# Recognizing a loop-rich site on a DNA repair methyltransferase

A surface made largely of loops poses a mixed chemical problem: backbone groups need hydrogen-bond partners, while nearby nonpolar patches need cover. The site considered here, on a bacterial methylated-DNA--protein-cysteine methyltransferase, combines such loops with a helix face, and its partner is a 65-residue minibinder. All structures and outcomes below are computed predictions, not experimental measurements.

Target sequence: MTRATRSRPILERATATIDTPVGPVRITVAGGVVAAVDHVQDPSDDEPPKDKLLRRAIRQIEEYFAGRRRRFDLPMAPAASPFQQRVRQAVIDIPYGEAASYGGVAHILNSGPRAVGQACGRNDLVLLVPCHRVIGAGGTLGGYGSTSGLERKRRLLAFEGYPGQFAEN

Starting binder: MLKVKAKSPDDDRLEVKGLKLTPVSKSSEPGLYYYKARAEDGRIRYYEVKREGNEVLSILFIPAQ

In silico complex, binder last:
Amino acid sequence: MTRATRSRPILERATATIDTPVGPVRITVAGGVVAAVDHVQDPSDDEPPKDKLLRRAIRQIEEYFAGRRRRFDLPMAPAASPFQQRVRQAVIDIPYGEAASYGGVAHILNSGPRAVGQACGRNDLVLLVPCHRVIGAGGTLGGYGSTSGLERKRRLLAFEGYPGQFAEN
Amino acid sequence: MLKVKAKSPDDDRLEVKGLKLTPVSKSSEPGLYYYKARAEDGRIRYYEVKREGNEVLSILFIPAQ
Repeated sequence: MTRATRSRPILERATATIDTPVGPVRITVAGGVVAAVDHVQDPSDDEPPKDKLLRRAIRQIEEYFAGRRRRFDLPMAPAASPFQQRVRQAVIDIPYGEAASYGGVAHILNSGPRAVGQACGRNDLVLLVPCHRVIGAGGTLGGYGSTSGLERKRRLLAFEGYPGQFAEN
Repeated sequence: MLKVKAKSPDDDRLEVKGLKLTPVSKSSEPGLYYYKARAEDGRIRYYEVKREGNEVLSILFIPAQ
């Protein structure tokens, strides 16, 4: 008769989906960090999560949409590359209610606007890394996830009080 | 969406969400101007602003290292 040993998971992972004014958002935590924040189409959960970090992240996102929070204080999973991390930090540094151009961000990274745009498109942490604040020169929206994400980007910028105008498509 | 206007087409000063933007310089591109403002935390921020007369078309924060 062999002795039974119980394997322990290496990482605990928890997810929750919440409603927001810009659609449902799914938060994933793992290994003591927020691993993902995604715009999704799934319905919100009926039960509150038990994970402490996940509850903290949900509270902060709810505070943000209630107009009581402009900056997030949450541990984030590391970016996939050094360049992605540099873009992430530059984007986080764009003030709430303001926007920077792809070219403006690229300039301080000694890079090009297309590379910044691609990095923004790979953002796994929506809201926390506020890529919706990166727009095209002259005030064009650029992209935000899928093509249908441009209305979400516009709504986030308007919610934050960005004062600029957007050209018609 | 909030509209932002200068007082007149010739007035270089702007006020946006309580921040007073003062001109720094003009770009060689027509209608493109550079501004600064003191943020609530006391730091100076720089902005690229596109104007058409007294109408502000875009306001872009200029990242710095």

In the starting model, the binder's fifth strand runs along the site, making backbone hydrogen bonds to target A99 and Q165. Every swap is in the binder, and each mutant is compared with the reference, the best design so far.

## R45->W/I59->V

This mutant scores below the reference. R45 lies against target P95 and forms a salt bridge with E98, whereas tryptophan finds no lasting contact. On the neighboring strand, the smaller V59 still meets target P163. Either swap could be responsible.

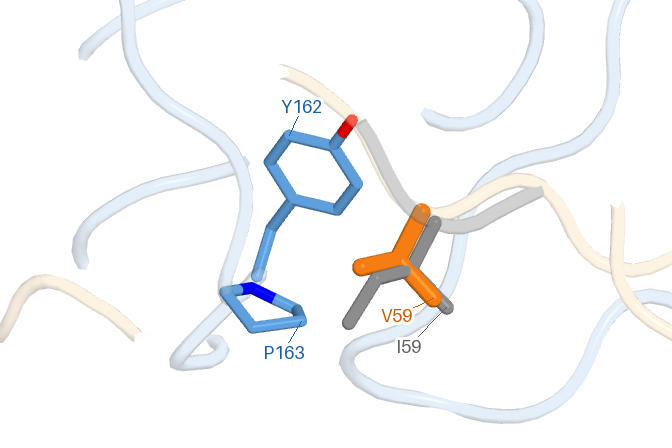
I59->V beside target Y162 and P163, with the old side chain gray, the new one orange and target residues blue. Throughout, dashed lines are the polar contacts of just the one model drawn; a bond that most other predictions lack is treated as absent in the text.

## M1->K/V4->I

The result is level with the reference, which stands. In the N-terminal loop, lysine gives up methionine's contact with target F166, suggesting that it is dispensable. I4 covers target P163 as valine does.

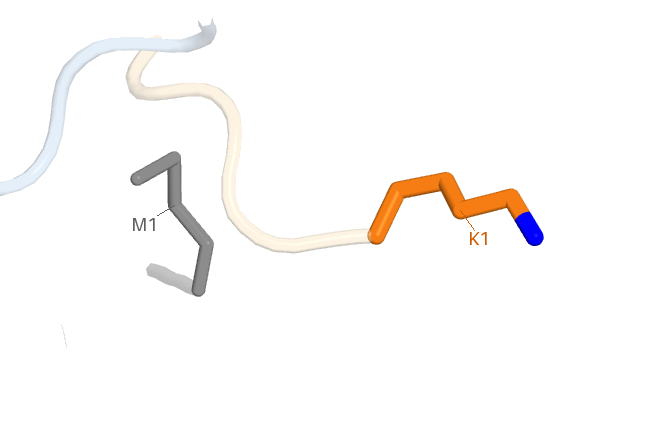
M1->K, with the old binder laid onto the new pose and no target residue close enough to draw.

## R45->Y/L60->V

The pair scores far below the reference, and its placement on the target is uncertain. L60, in the fifth strand, normally covers target A99, A100 and I135. Valine may be too short for that patch, while tyrosine lacks arginine's charge.

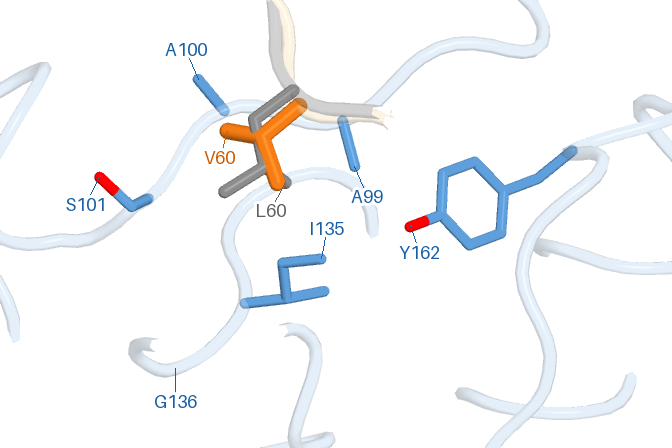
L60->V near target A99, A100 and I135.

## L2->V/L60->E

These swaps score below the reference. Loop position 2 only grazes target P163 with either residue. E60 trades leucine's nonpolar contacts for a hydrogen bond to the target's G138 backbone, probably poor compensation for uncovering the patch.

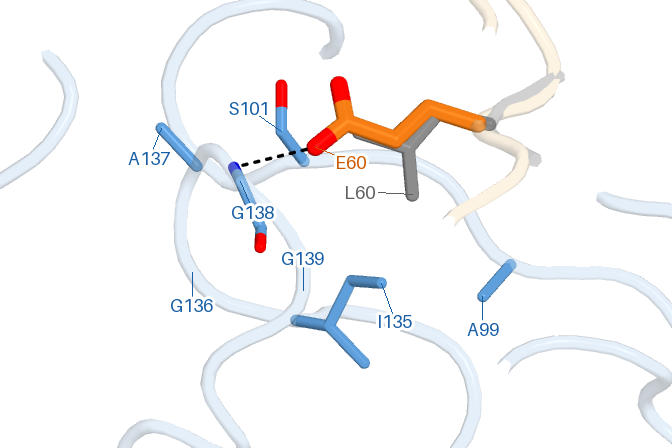
L60->E near target I135 and G138.

## Y47->K/P63->I

Here the mutant falls far below the reference. Y47, in the fourth strand, both rests against target E98 and hydrogen-bonds to it; lysine substitutes a salt bridge. In the C-terminal loop, I63 retains proline's contacts with target A100, V105 and I108 but misses G104. A compact ring may fit this helix face more closely.

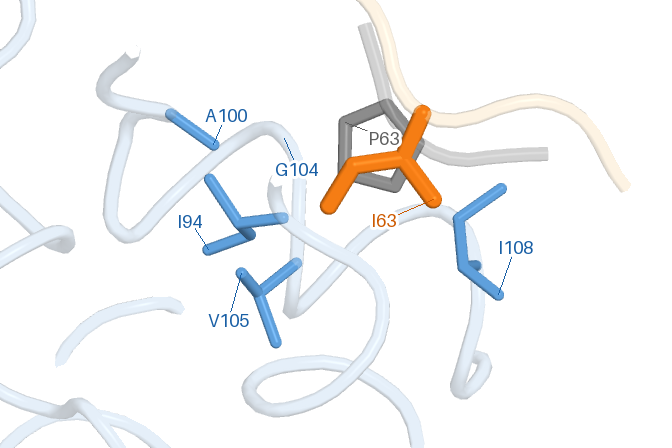
P63->I against target A100, G104, V105 and I108.

## D12->N/Y47->T

This combination scores far below the reference and yields no reliable bound arrangement. Loop residue D12 has no persistent target contact to lose, so suspicion falls on T47, whose hydroxyl probably cannot reach target E98.

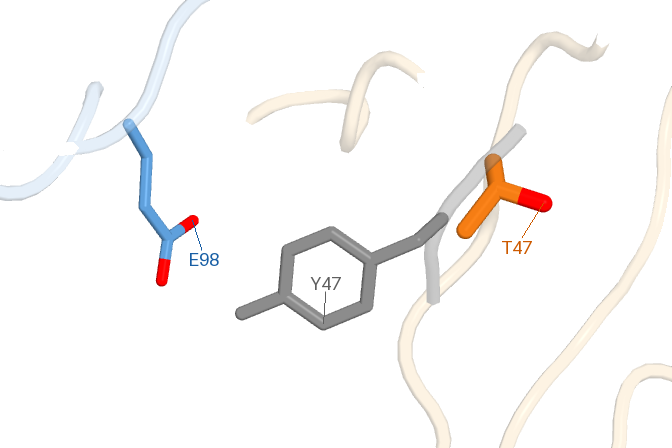
Y47->T near target E98.

## Y47->K/A64->T

The mutant scores below the reference. Loop position 64 brushes target I108 before and after, while K47 again pairs with E98. Opposite charge apparently cannot replace tyrosine's ring and hydroxyl. The steeper earlier fall hints that P63->I carries its own cost.

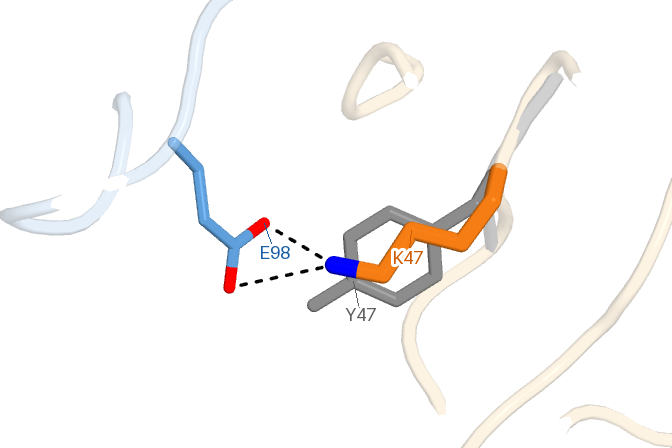
Y47->K beside target E98.

## E55->K/L60->H

Together these score far below the reference. Position 55, in the fifth strand, loses only a faint touch on target Q165. H60 keeps target A100 and I135, leaves A99 and reaches S101 and A137. Its polar, flat ring may suit the patch less well than leucine.

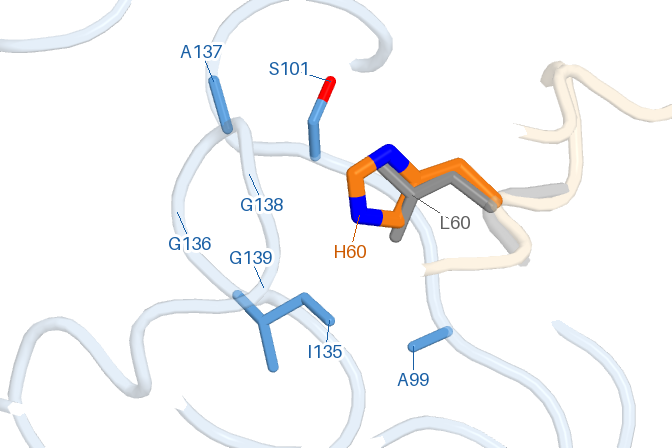
L60->H among target A99, S101, I135 and A137.

## E55->S/L57->A

The outcome is essentially a tie, so the reference remains. S55 disengages from target Q165, and A57 barely reaches it, losing leucine's backbone hydrogen bond. The salt bridge from binder R45 to target E98 also disappears. None of these interactions seems essential.

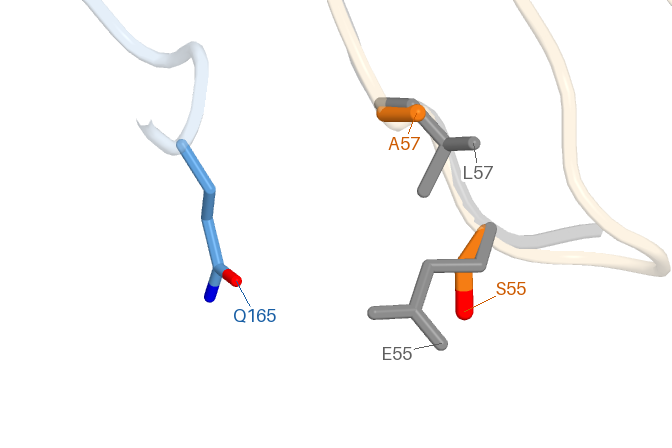
L57->A and E55->S near target Q165.

## L32->I/R51->L

This mutant scores above the reference and replaces it. Neither position, in the third and fourth strands, holds a target contact before or after. Elsewhere, binder I59 gains contact with target Y162, and R45 loses its salt bridge. The benefit may be indirect, through the binder's own sheet.

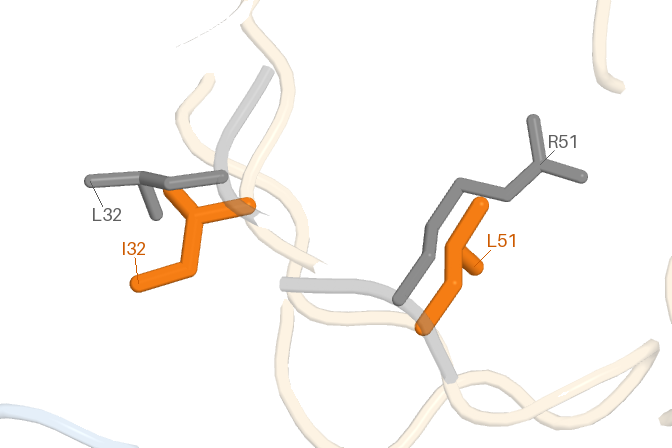
L32->I and R51->L, with no target residue close enough to draw.

## M1->Q/I59->M

Scoring above the reference, this pair is also carried forward. Q1 releases target Q165, which M1 touches in the reference. M59 preserves the hydrogen bond to the target's Y162 backbone and the contact with P163, but no longer leans on Y162. Binder V56 now meets P163, while L60 leaves target A99. Flexible methionine may let the strand settle differently, though neither swap is tested alone.

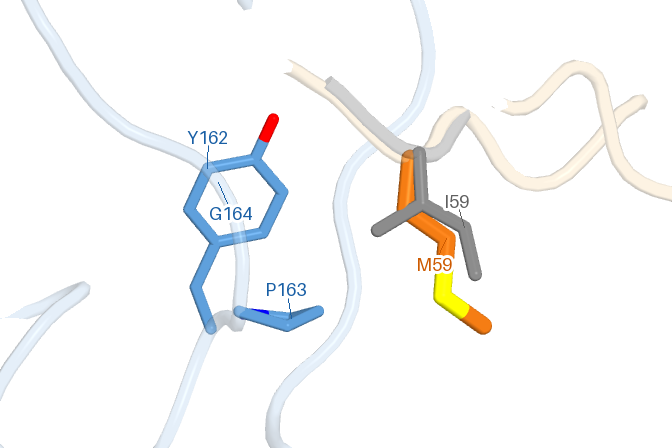
I59->M beside target Y162, P163 and G164.

## Y47->L/P63->M

The design drops far below the reference, with no dependable docking geometry. Leucine has no hydroxyl to offer target E98, and methionine lacks the rigid ring that sits against target A100, G104, V105 and I108. Both losses plausibly contribute.

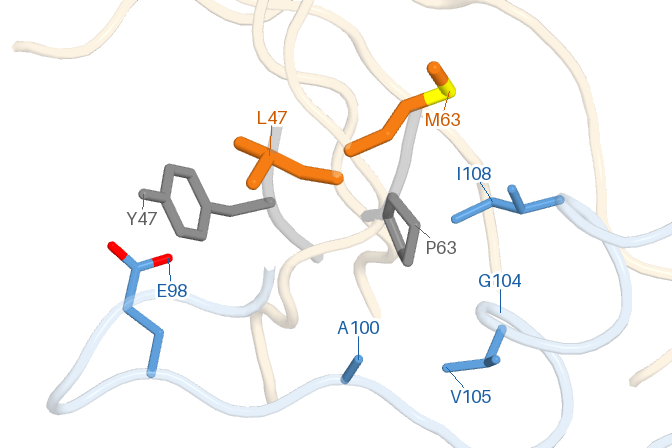
P63->M and Y47->L near target E98, A100, V105 and I108.

## P23->K/Y46->H

This mutant scores above the reference and becomes the new one. Positions 23 and 46, in the second and fourth strands, make no lasting target contact in either form, so contacts do not explain the gain. Replacing proline might regularize its strand.

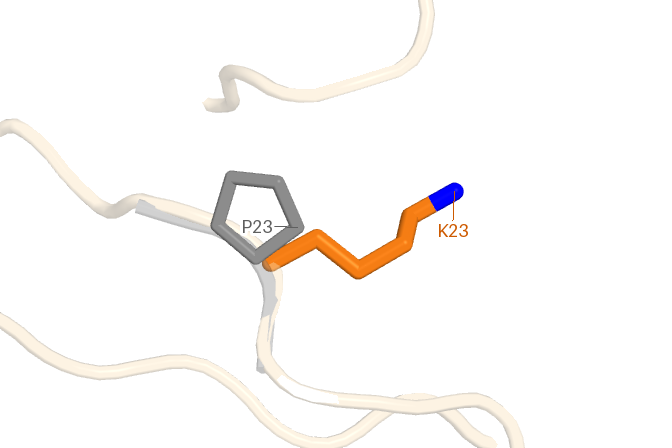
P23->K, with no target residue close enough to draw.

## Y47->F/F61->I

The two swaps score far below the reference. Without a hydroxyl, F47 loses the hydrogen bond to target E98 and scarcely contacts it. In the fifth strand, I61 keeps the backbone bond to target A99 and the contact with I94, but exchanges P95 for E98 and A100. Binder P63 also loses target A100 and V105, suggesting that the disturbance spreads.

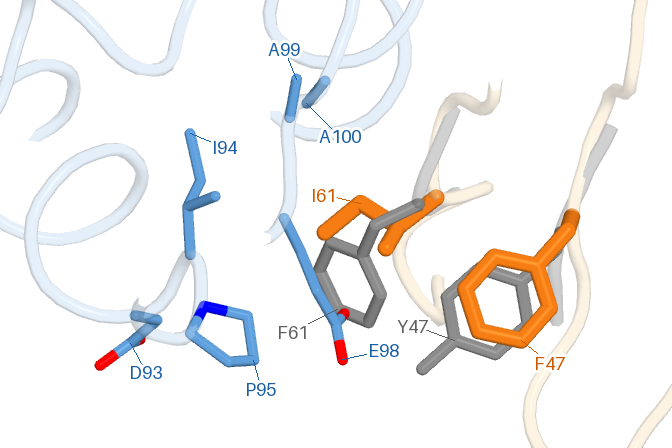
F61->I and Y47->F near target I94, P95, E98 and A99.

## K3->Y/K17->R

This pair scores below the reference. Y3 meets target Q165 as lysine does. R17 retains a hydrogen bond to the target's G161 backbone but rests on G161 instead of P163. Reduced cover of that proline may matter, though both loop swaps remain suspects.

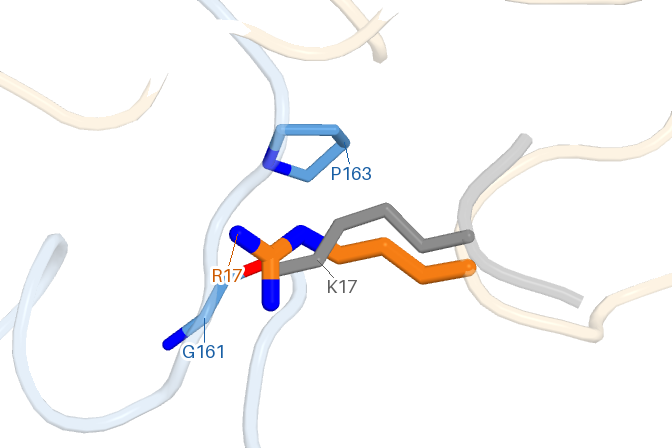
K17->R beside target G161 and P163.

## E55->A/F61->L

The mutant lands far below the reference. Position 55 still only skims target Q165. L61 keeps the backbone bond to target A99 but loses I94 and P95, and binder L60 slips off A100. Since shortening position 55 to serine is tolerated, the missing aromatic ring is the likelier cause.

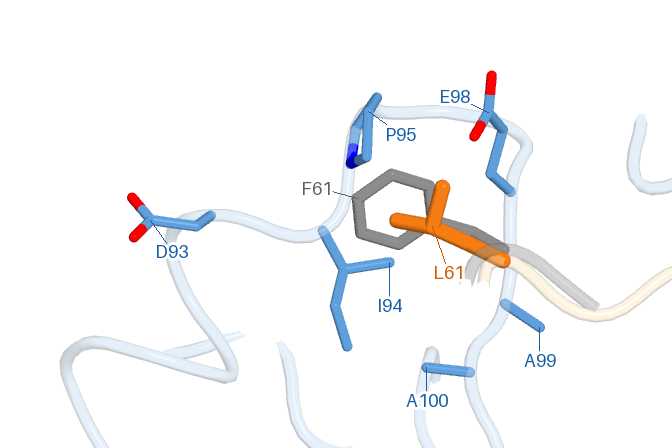
F61->L near target I94, P95 and A99.

## The resulting design

The best design carries M1->Q/P23->K/L32->I/Y46->H/R51->L/I59->M. It scores far above the starting binder, and its interface is predicted with confidence.

Final binder: QLKVKAKSPDDDRLEVKGLKLTKVSKSSEPGIYYYKARAEDGRIRHYEVKLEGNEVLSMLFIPAQ

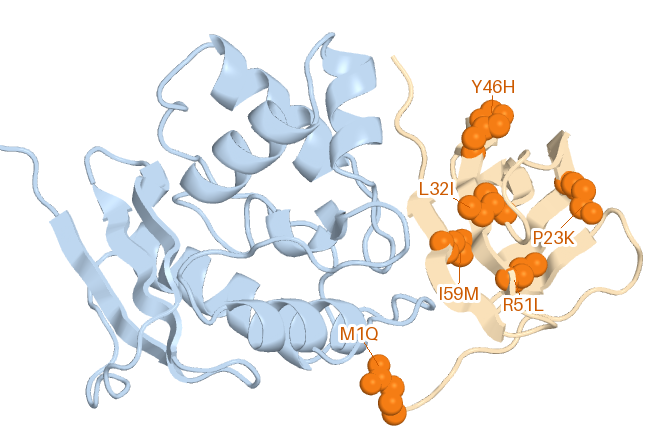
The final complex, with the target pale blue, the binder pale orange and side chains that differ from the start as orange spheres.

## What this target wants

The predictions favor keeping four binder residues, although each is only ever changed alongside another. Y47 supplies a ring and hydroxyl to target E98. L60 provides nonpolar cover for target A100 and I135. F61 lays an aromatic ring against target I94 and P95 while its backbone bonds to A99. P63 fits compactly against target A100 and the helix bearing G104, V105 and I108.

Around target P163, the models favor nonpolar contact from binder V4, V16, V56 and M59, with K17 also bonding to the target's G161 backbone. The salt bridge from binder R45 appears optional, and positions 1, 55 and 57 allow some variation.

The changes to avoid, on these predictions, are removing tyrosine at 47, shortening or adding polarity at 60, going aliphatic at 61 and replacing proline at 63. Gains come instead from mutants that preserve this core and mostly alter positions away from the interface.